# Recognition of ribosomal protein uL22 by a minibinder

The surface covered in this study lay along an exposed β-strand and a neighbouring helix of uL22, a protein of the large ribosomal subunit from Syntrophomonas wolfei. It offered backbone groups for strand pairing, small hydrophobic side chains and several positive charges. The binder was a miniprotein of 84 residues. All structures and outcomes described here were computed predictions, and none was measured in an experiment.

Target sequence: MEARAIARYIRVSPFKARQVADLVRGKDTEEAMAILRYTNKKSAPLIRKVLQSAIANAEHNFDMDSNALVVSQIFIDEGPIVKRMRPRAYGRADVRRHRTSHITVVLREREVK

Starting binder: GGPPMTRDEEAALLERLVREALARRGVLSQYQVHVEPLPDDPDLFPIIINVIKKPNASLSDAELYAIFDESHAEVIRIDEERQQ

The two are predicted to dock like this:
């Protein structure tokens, strides 16, 4: 059983985000969350939110033990340029084009004990 | 002219379209899907697709991600149509 969270159309540098992703690959989710909390990089809080989402979703399933979850895979793909934005706060953003990235976090239960 | 979709409307529609695509392939029971907006970017409304992949899941990763891409493209088309 595997829990995945795929965050799409994130405005982050794939190169820089991969450096942060490398820090948490293979870690227990508790350790990964701690690493991300104390990493002073713009992509760290975004990756942390994706990881939080994956953990919360896994916890709502009787087949997964959230205390035994490991970040088995994490990767950053370059996404398409997005021309449709949702700028309710300021109209100028309606005309902006942004490169996007997709962040994928894969959790599996550790076979321990 | 109507308004753009909200973050919650986009997430709900994407979740429905992904589930429908899985159902058309006869594999919906092999997955649990939940889609939510990822808050915190004032210029973007990114979206998270959460998937529980059960041991009997039969789609390759490529097939699964193609479903995500196709479903998300359809959400964008519907949102654009609604605004015209």
């Amino acid at each position: 059983m595997e829990a995945r969270a795929i965050a799409r159309y994130i405005r982050v540098s794939p190169f820089k985000a991969r450096q942060v992703a490398d820090l948490v690959r293979g870690k227990d989710t508790e350790e990964a969350m701690a690493i991300l909390r104390y990493t002073n990089k713009k992509s760290a809080p975004l990756i942390r939110k994706v990881l939080q989402s994956a953990i919360a979703n896994a916890e709502h399933n009787f087949d997964m033990d959230s205390n035994a979850l490991v970040v088995s895979q994490i990767f950053i793909d370059e996404g398409p340029i997005v021309k449709r934005m949702r700028p309710r706060a300021y109209g100028r953003a309606d005309v902006r084009r942004h490169r996007t990235s997709h962040i994928t976090v894969v959790l599996r239960e550790r076979e321990v004990k | 002219g109507g308004p753009p979709m909200t973050r919650d409307e986009e997430a709900a529609l994407l979740e429905r379209l992904v589930r429908e695509a899985l159902a058309r392939r006869g594999v919906l029971s092999q997955y649990q899907v939940h889609v939510e907006p990822l808050p915190d970017d004032p210029d973007l409304f990114p979206i998270i697709i959460n998937v529980i992949k059960k041991p009997n899941a039969s789609l390759s990763d490529a097939e699964l991600y193609a479903i995500f891409d196709e479903s998300h493209a359809e959400v964008i088309r519907i949102d654009e149509e609604r605004q015209q």

In the starting model, the binder's second strand ran antiparallel to the target strand. Binder Ile47, Ile49, Val51 and Lys53 formed backbone hydrogen bonds with target Arg8, Ile6, Arg4 and Glu2, respectively. Binder Glu36 and Asn50 hydrogen-bonded to Ser53 on the target helix, while Asp61 and Asp69, on the binder's second helix, formed salt bridges with target Arg4 and Arg8.

Each design was made from, and compared with, the best one so far, called the working design. Residues below belong to the binder unless assigned to the target.

## 1. I52V and D69Y

Together, I52V and D69Y left predicted affinity about the same. The smaller Val52 still lay against target Met1 and Ala3 and also reached target Phe62. Tyr69 replaced the salt bridge to target Arg8 with a packing contact, while loop residues Asp41 and Asp43 gained bridges to target Arg11 and Arg84. Gains and losses may have cancelled, and neither mutation was kept.

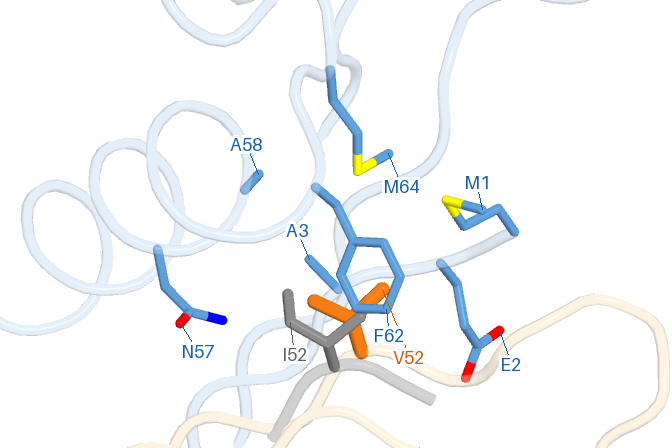
I52V near target Met1, Ala3 and Phe62, with the old side chain in gray, the new one in orange and target residues in blue. Only one of the repeated predictions is pictured each time, with dashes for its possible hydrogen bonds; the discussion ignores those that don't recur across predictions.

## 2. L38A and L44I

The loop mutations L38A and L44I made no appreciable difference to predicted binding. Shortening residue 38 removed its contact with target Lys49. Ile44 stayed against target Arg11 and exchanged target Met85 for target Ile10, Val82 and His98. The loop apparently had more than one comparable way to sit, and the starting sequence remained the working design.

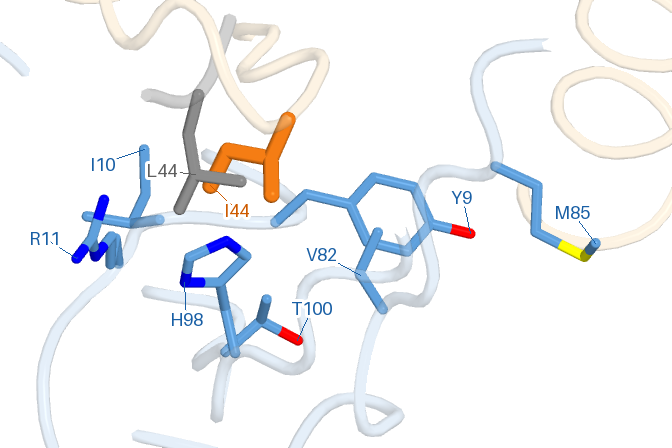
L44I among target Ile10, Arg11, Val82, Met85 and His98.

## 3. N50D and K53V

With N50D and K53V, the modelled interaction got weaker. Asp50 kept the hydrogen bond to target Ser53 but lost contact with target Asn57. The binder shifted so that the backbone of residue 53 paired with target Arg4 instead of target Glu2, and Glu36 lost its hydrogen bond. Either strand mutation could have been responsible, and the pair was dropped.

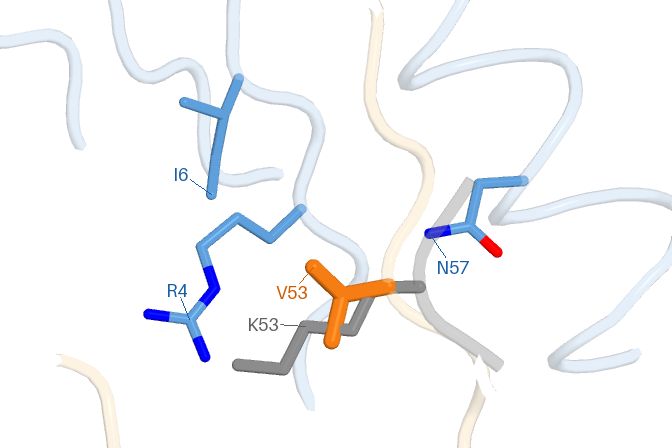
K53V near target Arg4, Ile6 and Asn57, with the old binder laid onto the new pose.

## 4. E36K, L38D, I49Y and I52V

Predicted affinity decreased sharply with E36K, L38D, I49Y and I52V. The binder could not be placed reliably, so no new contacts were available to explain the loss. A lysine at position 36 might have been repelled by the basic surface, or a tyrosine might have crowded the paired strand, but neither idea was tested separately. All four were discarded.

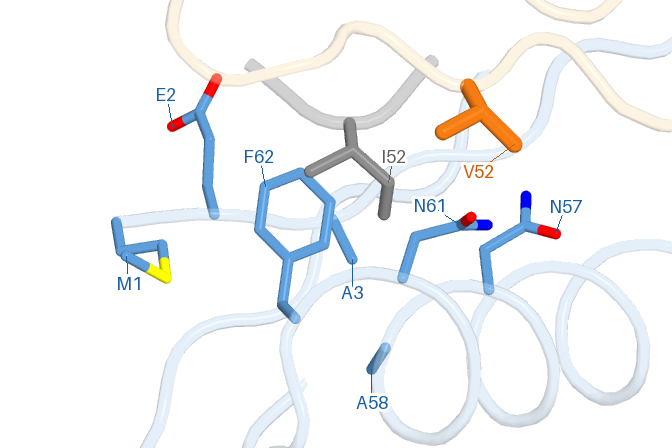
I52V with target Met1, Ala3, Asn57 and Phe62.

## 5. K53P and H72F

Combining K53P with H72F left predicted affinity essentially unchanged. Phe72, on the second helix, rested against target Tyr9 as histidine had. Proline has no backbone NH to donate, and residue 53 lost its pairing with target Glu2, instead touching target Arg4 and hydrogen-bonding to target Asn57. The binder adopted a different pose with no evident advantage, and the working design stood.

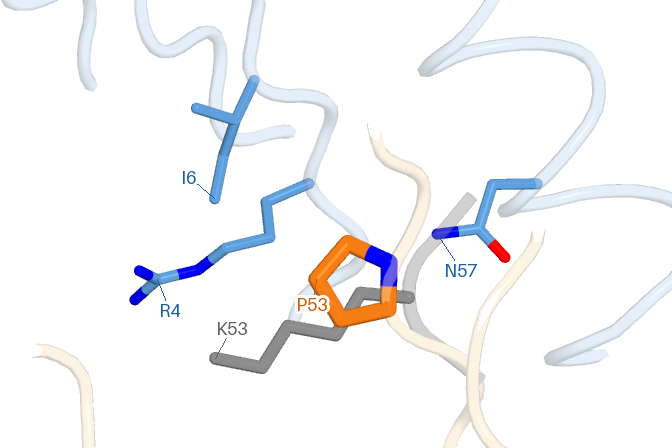
K53P beside target Arg4, Ile6 and Asn57, with the old binder superposed on the new pose.

## 6. K53V

On its own, K53V was predicted to improve binding. Lys53 had held a positive charge close to target Arg4. Valine, whose branched side chain suits β-strands, kept the backbone bond to target Glu2 and lay against that arginine. Val51 also gained contact with target Arg4, and Tyr65 with target Phe75. Relief of charge repulsion was a plausible cause, and K53V entered the working design. The comparison also implicated N50D in the loss seen in design 3.

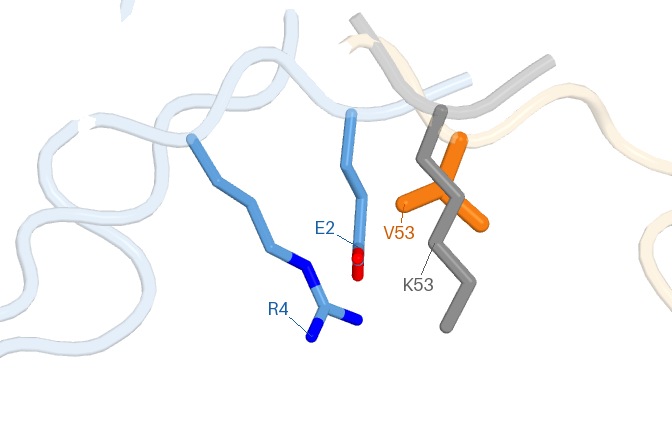
K53V beside target Glu2 and Arg4.

## 7. N50W

N50W was expected neither to enhance nor to reduce affinity. The large indole gave up asparagine's hydrogen bond to target Ser53 and settled against target Ala7, Lys49 and Val50. The binder moved, and Ile49 and Val51 lost their backbone bonds to target Ile6 and Arg4. New packing and new loop hydrogen bonds may have offset the lost pairing. The mutation was not retained.

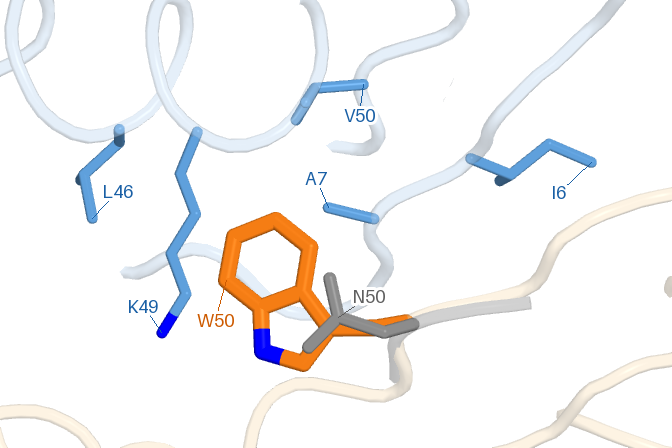
N50W near target Ala7, Lys49 and Val50, with the old binder laid onto the new pose.

## 8. L38A and P39E

Predicted affinity increased greatly with L38A and P39E. Leu38 had leaned on target Lys49, whereas Pro39 had made no stable contact. Now Ala38 was free of the target, and Glu39 lay along that lysine and formed a salt bridge with it, a natural match for an acidic side chain. L38A had brought no gain alongside L44I in design 2, which hinted at a role for Glu39, but P39E was never tested alone. Both mutations were carried forward.

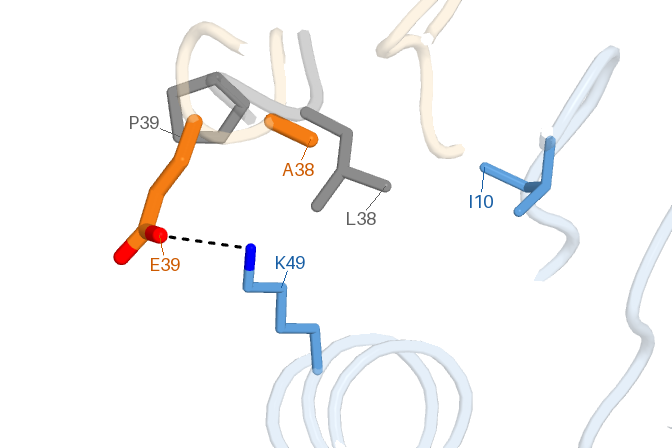
P39E and L38A with target Ile10 and Lys49.

## 9. V53K

The reversion V53K made the modelled interaction much weaker and was rejected. Lysine preserved the backbone bond to target Glu2 and even formed a salt bridge with it, but again brought a positive charge near target Arg4. Val51 lost contact with that arginine, and Ile48 with target Ala5. The new bridge apparently could not compensate for the repulsion and looser packing.

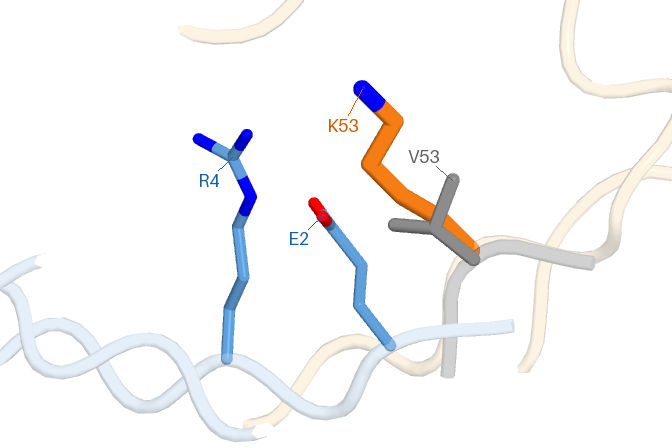
V53K beside target Glu2 and Arg4.

## 10. H34T and I47V

After H34T and I47V, predicted affinity was much as before. Thr34, on the first strand, only grazed target Asn57. Val47 kept the backbone bond to target Arg8 and added packing against it. The bridge from Glu39 to target Lys49 disappeared without a net penalty, a caution against attributing the gain in design 8 to that bridge alone. Neither mutation was adopted.

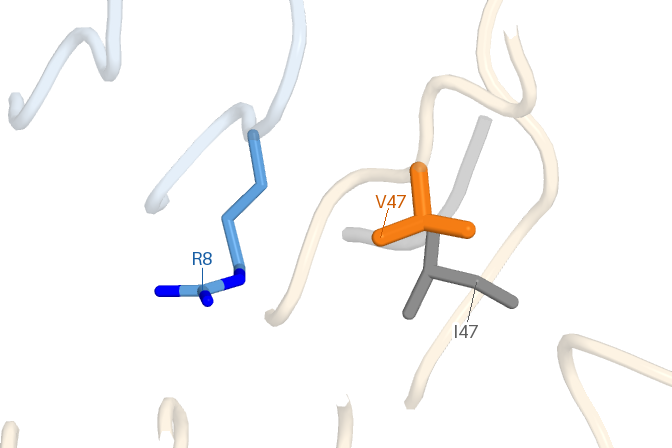
I47V beside target Arg8.

## 11. E15Q and I47V

Pairing E15Q with I47V had little effect on predicted binding. Position 15, on the first helix, made no lasting target contact in either form. Val47 only brushed the target strand this time, without the backbone bond to target Arg8. Asp40 took over from Glu39 as the partner of target Lys49, suggesting that neighbouring acids could substitute for one another. The working design was unchanged.

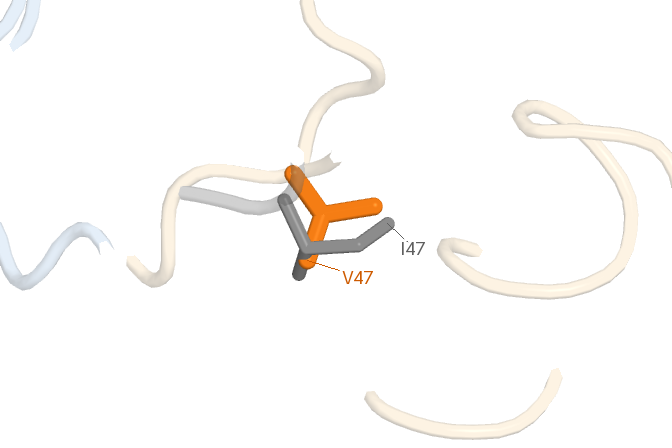
I47V, with no target residue close enough to be drawn.

## 12. I47A, N50H, I52T and V53K

The set I47A, N50H, I52T and V53K was predicted to impair binding severely. The binder took a different pose: Ala47 lost the pairing with target Arg8, His50 moved from target Ser53 to target Ala7, and Thr52 left target Met1 and Ala3. Lys53 paired with target Arg4. The lysine had been costly alone, and trimming two hydrophobic strand residues may have added to the damage. None was kept.

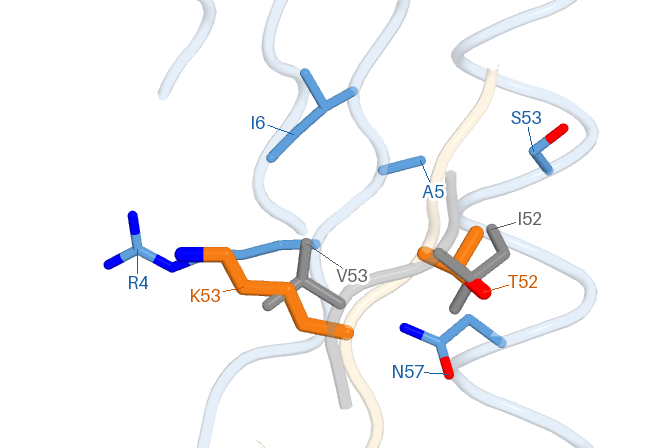
I52T and V53K near target Arg4, Ala5, Ser53 and Asn57, with the old binder laid onto the new pose.

## 13. L44Y and V53W

Predicted affinity was far lower with L44Y and V53W. Tyr44 hydrogen-bonded to the backbone of target Tyr9, and Trp53 spread over target Arg4, Ala5 and Ile6. However, the binder shifted, losing the pairing with target Glu2 and the bond from Glu36 to target Ser53. One or both aromatic rings may have been too bulky for the previous arrangement, and the pair was set aside.

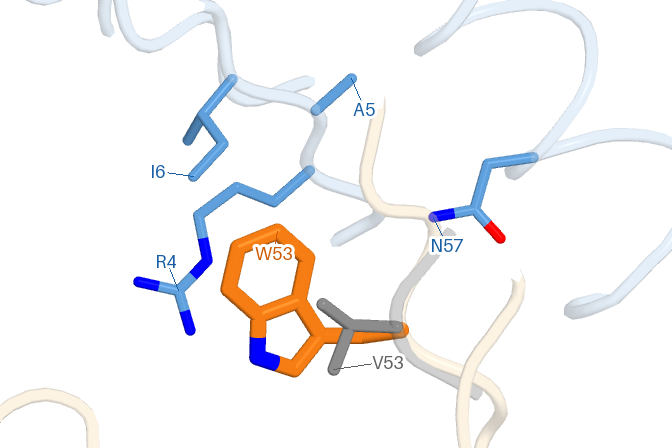
V53W near target Arg4, Ala5, Ile6 and Asn57, with the old binder superposed on the new pose.

## 14. L17F, I47V, N56D and E80R

Together, L17F, I47V, N56D and E80R were expected to enhance affinity slightly. Only Val47 touched the target consistently, retaining the backbone bond to target Arg8 and adding packing there. Since I47V had appeared in two neutral designs, the contacts did not explain this small gain. All four mutations joined the working design.

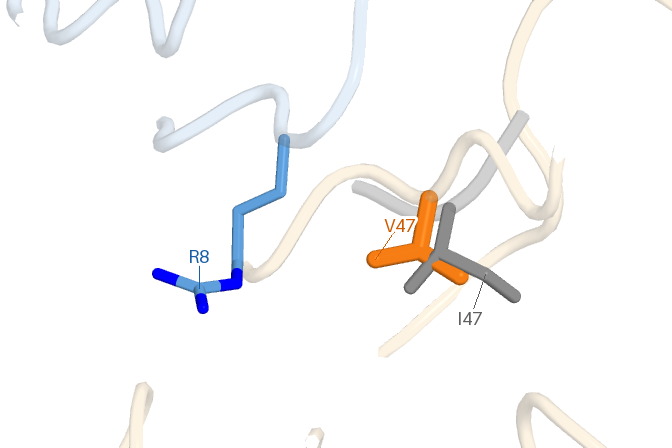
I47V next to target Arg8.

## 15. V47M and I49P

V47M and I49P caused a large decrease in predicted affinity. In a different pose, Met47 merely skimmed target Tyr9, and Pro49 paired with target Arg8 in place of target Ile6. Proline lacks an amide hydrogen and fits poorly within a paired strand, so it was a likely contributor, although its effect was not isolated. Both were discarded.

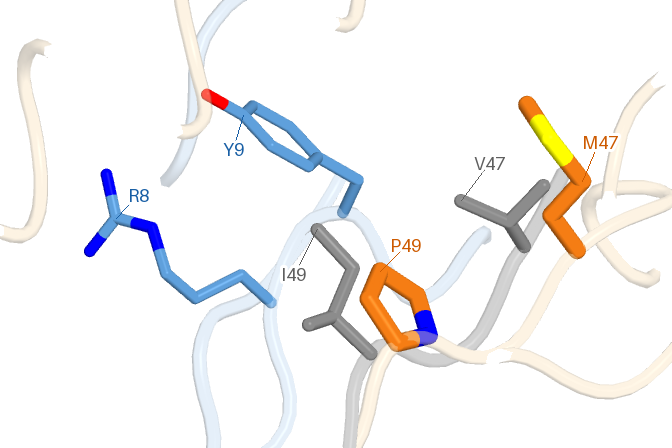
I49P and V47M near target Arg8 and Tyr9, with the old binder laid onto the new pose.

## 16. D41Q, I49M, I52T and H72F

The modelled interaction weakened with D41Q, I49M, I52T and H72F. Gln41 reached target Lys49, and Met49 maintained the pairing with target Ile6. The more polar Thr52 lost target Ala3 and Asn57, while Phe72 could not reproduce histidine's hydrogen bond to target Arg8. As the binder shifted, Tyr65 also left target Ile6 and Phe75. Several small losses may have accumulated, and the working design stood.

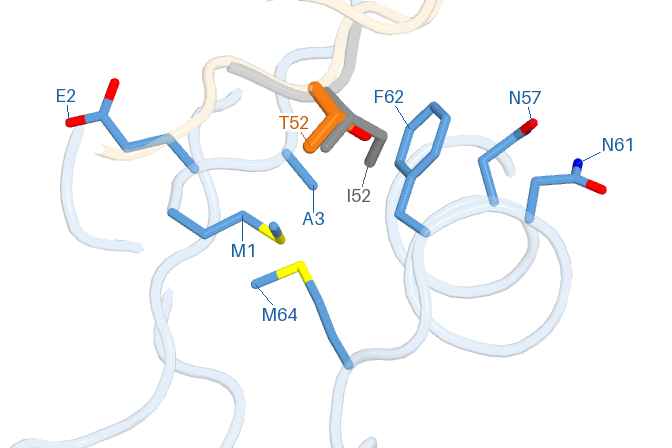
I52T among target Met1, Ala3, Asn57 and Phe62.

## 17. V47Q and I48A

V47Q with I48A was expected to reduce affinity. Ile48 had spanned the target's strand and helix, touching target Ala5, Ala7, Lys49 and Ser53, whereas alanine made only glancing contacts farther along the strand. The binder slid, and Gln47 and Ile49 lacked the former backbone bonds. Loss of a hydrophobic anchor was a reasonable explanation, though V47Q may have contributed. Neither was retained.

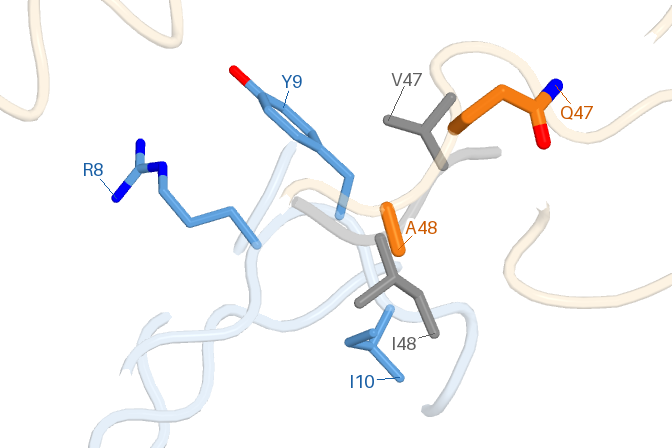
I48A and V47Q near target Arg8, Tyr9 and Ile10, with the old binder laid onto the new pose.

## What the predictions favored

Design 14 was the best overall, with a confidently modelled interface and much higher predicted affinity than the start. It carried L17F, L38A, P39E, I47V, K53V, N56D and E80R.

Final binder: GGPPMTRDEEAALLERFVREALARRGVLSQYQVHVEPAEDDPDLFPVIINVIVKPDASLSDAELYAIFDESHAEVIRIDRERQQ

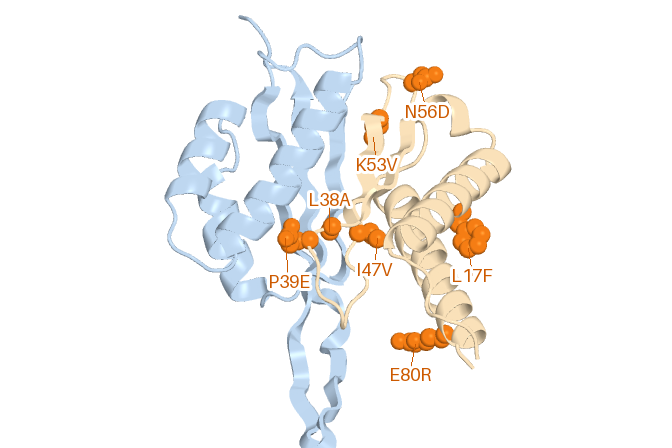
The final complex, with the target in pale blue, the binder in pale orange and side chains that differ from the start as orange spheres.

The predictions favored a binder strand paired with target Glu2 through Arg8, with branched hydrophobic residues at the pairing positions: valine or isoleucine at 47, isoleucine at 49, and valine at 51 and 53. The clearest single preference was for valine over lysine at 53, beside target Arg4. Between these positions, Ile48 and Ile52 bridged the target's strand and helix, and neutral Asn50 hydrogen-bonded to target Ser53.

Around the strand, the favored design met basic target residues with acids. Ala38 with Glu39 gave a large predicted gain near target Lys49, although that salt bridge did not persist in the final model. Asp43, Asp61 and Asp69 paired with target Arg84, Arg4 and Arg8, while Tyr65, Phe68 and His72 covered target Ile6 and Tyr9. These contacts were not tested individually.

The predictions argued against lysine at 53 and, alongside Val53, aspartate at 50. With less certainty, because the mutations came in groups, they also disfavored proline in mid-strand, tryptophan at 53, and small or polar replacements for the hydrophobic residues at 47, 48 and 52.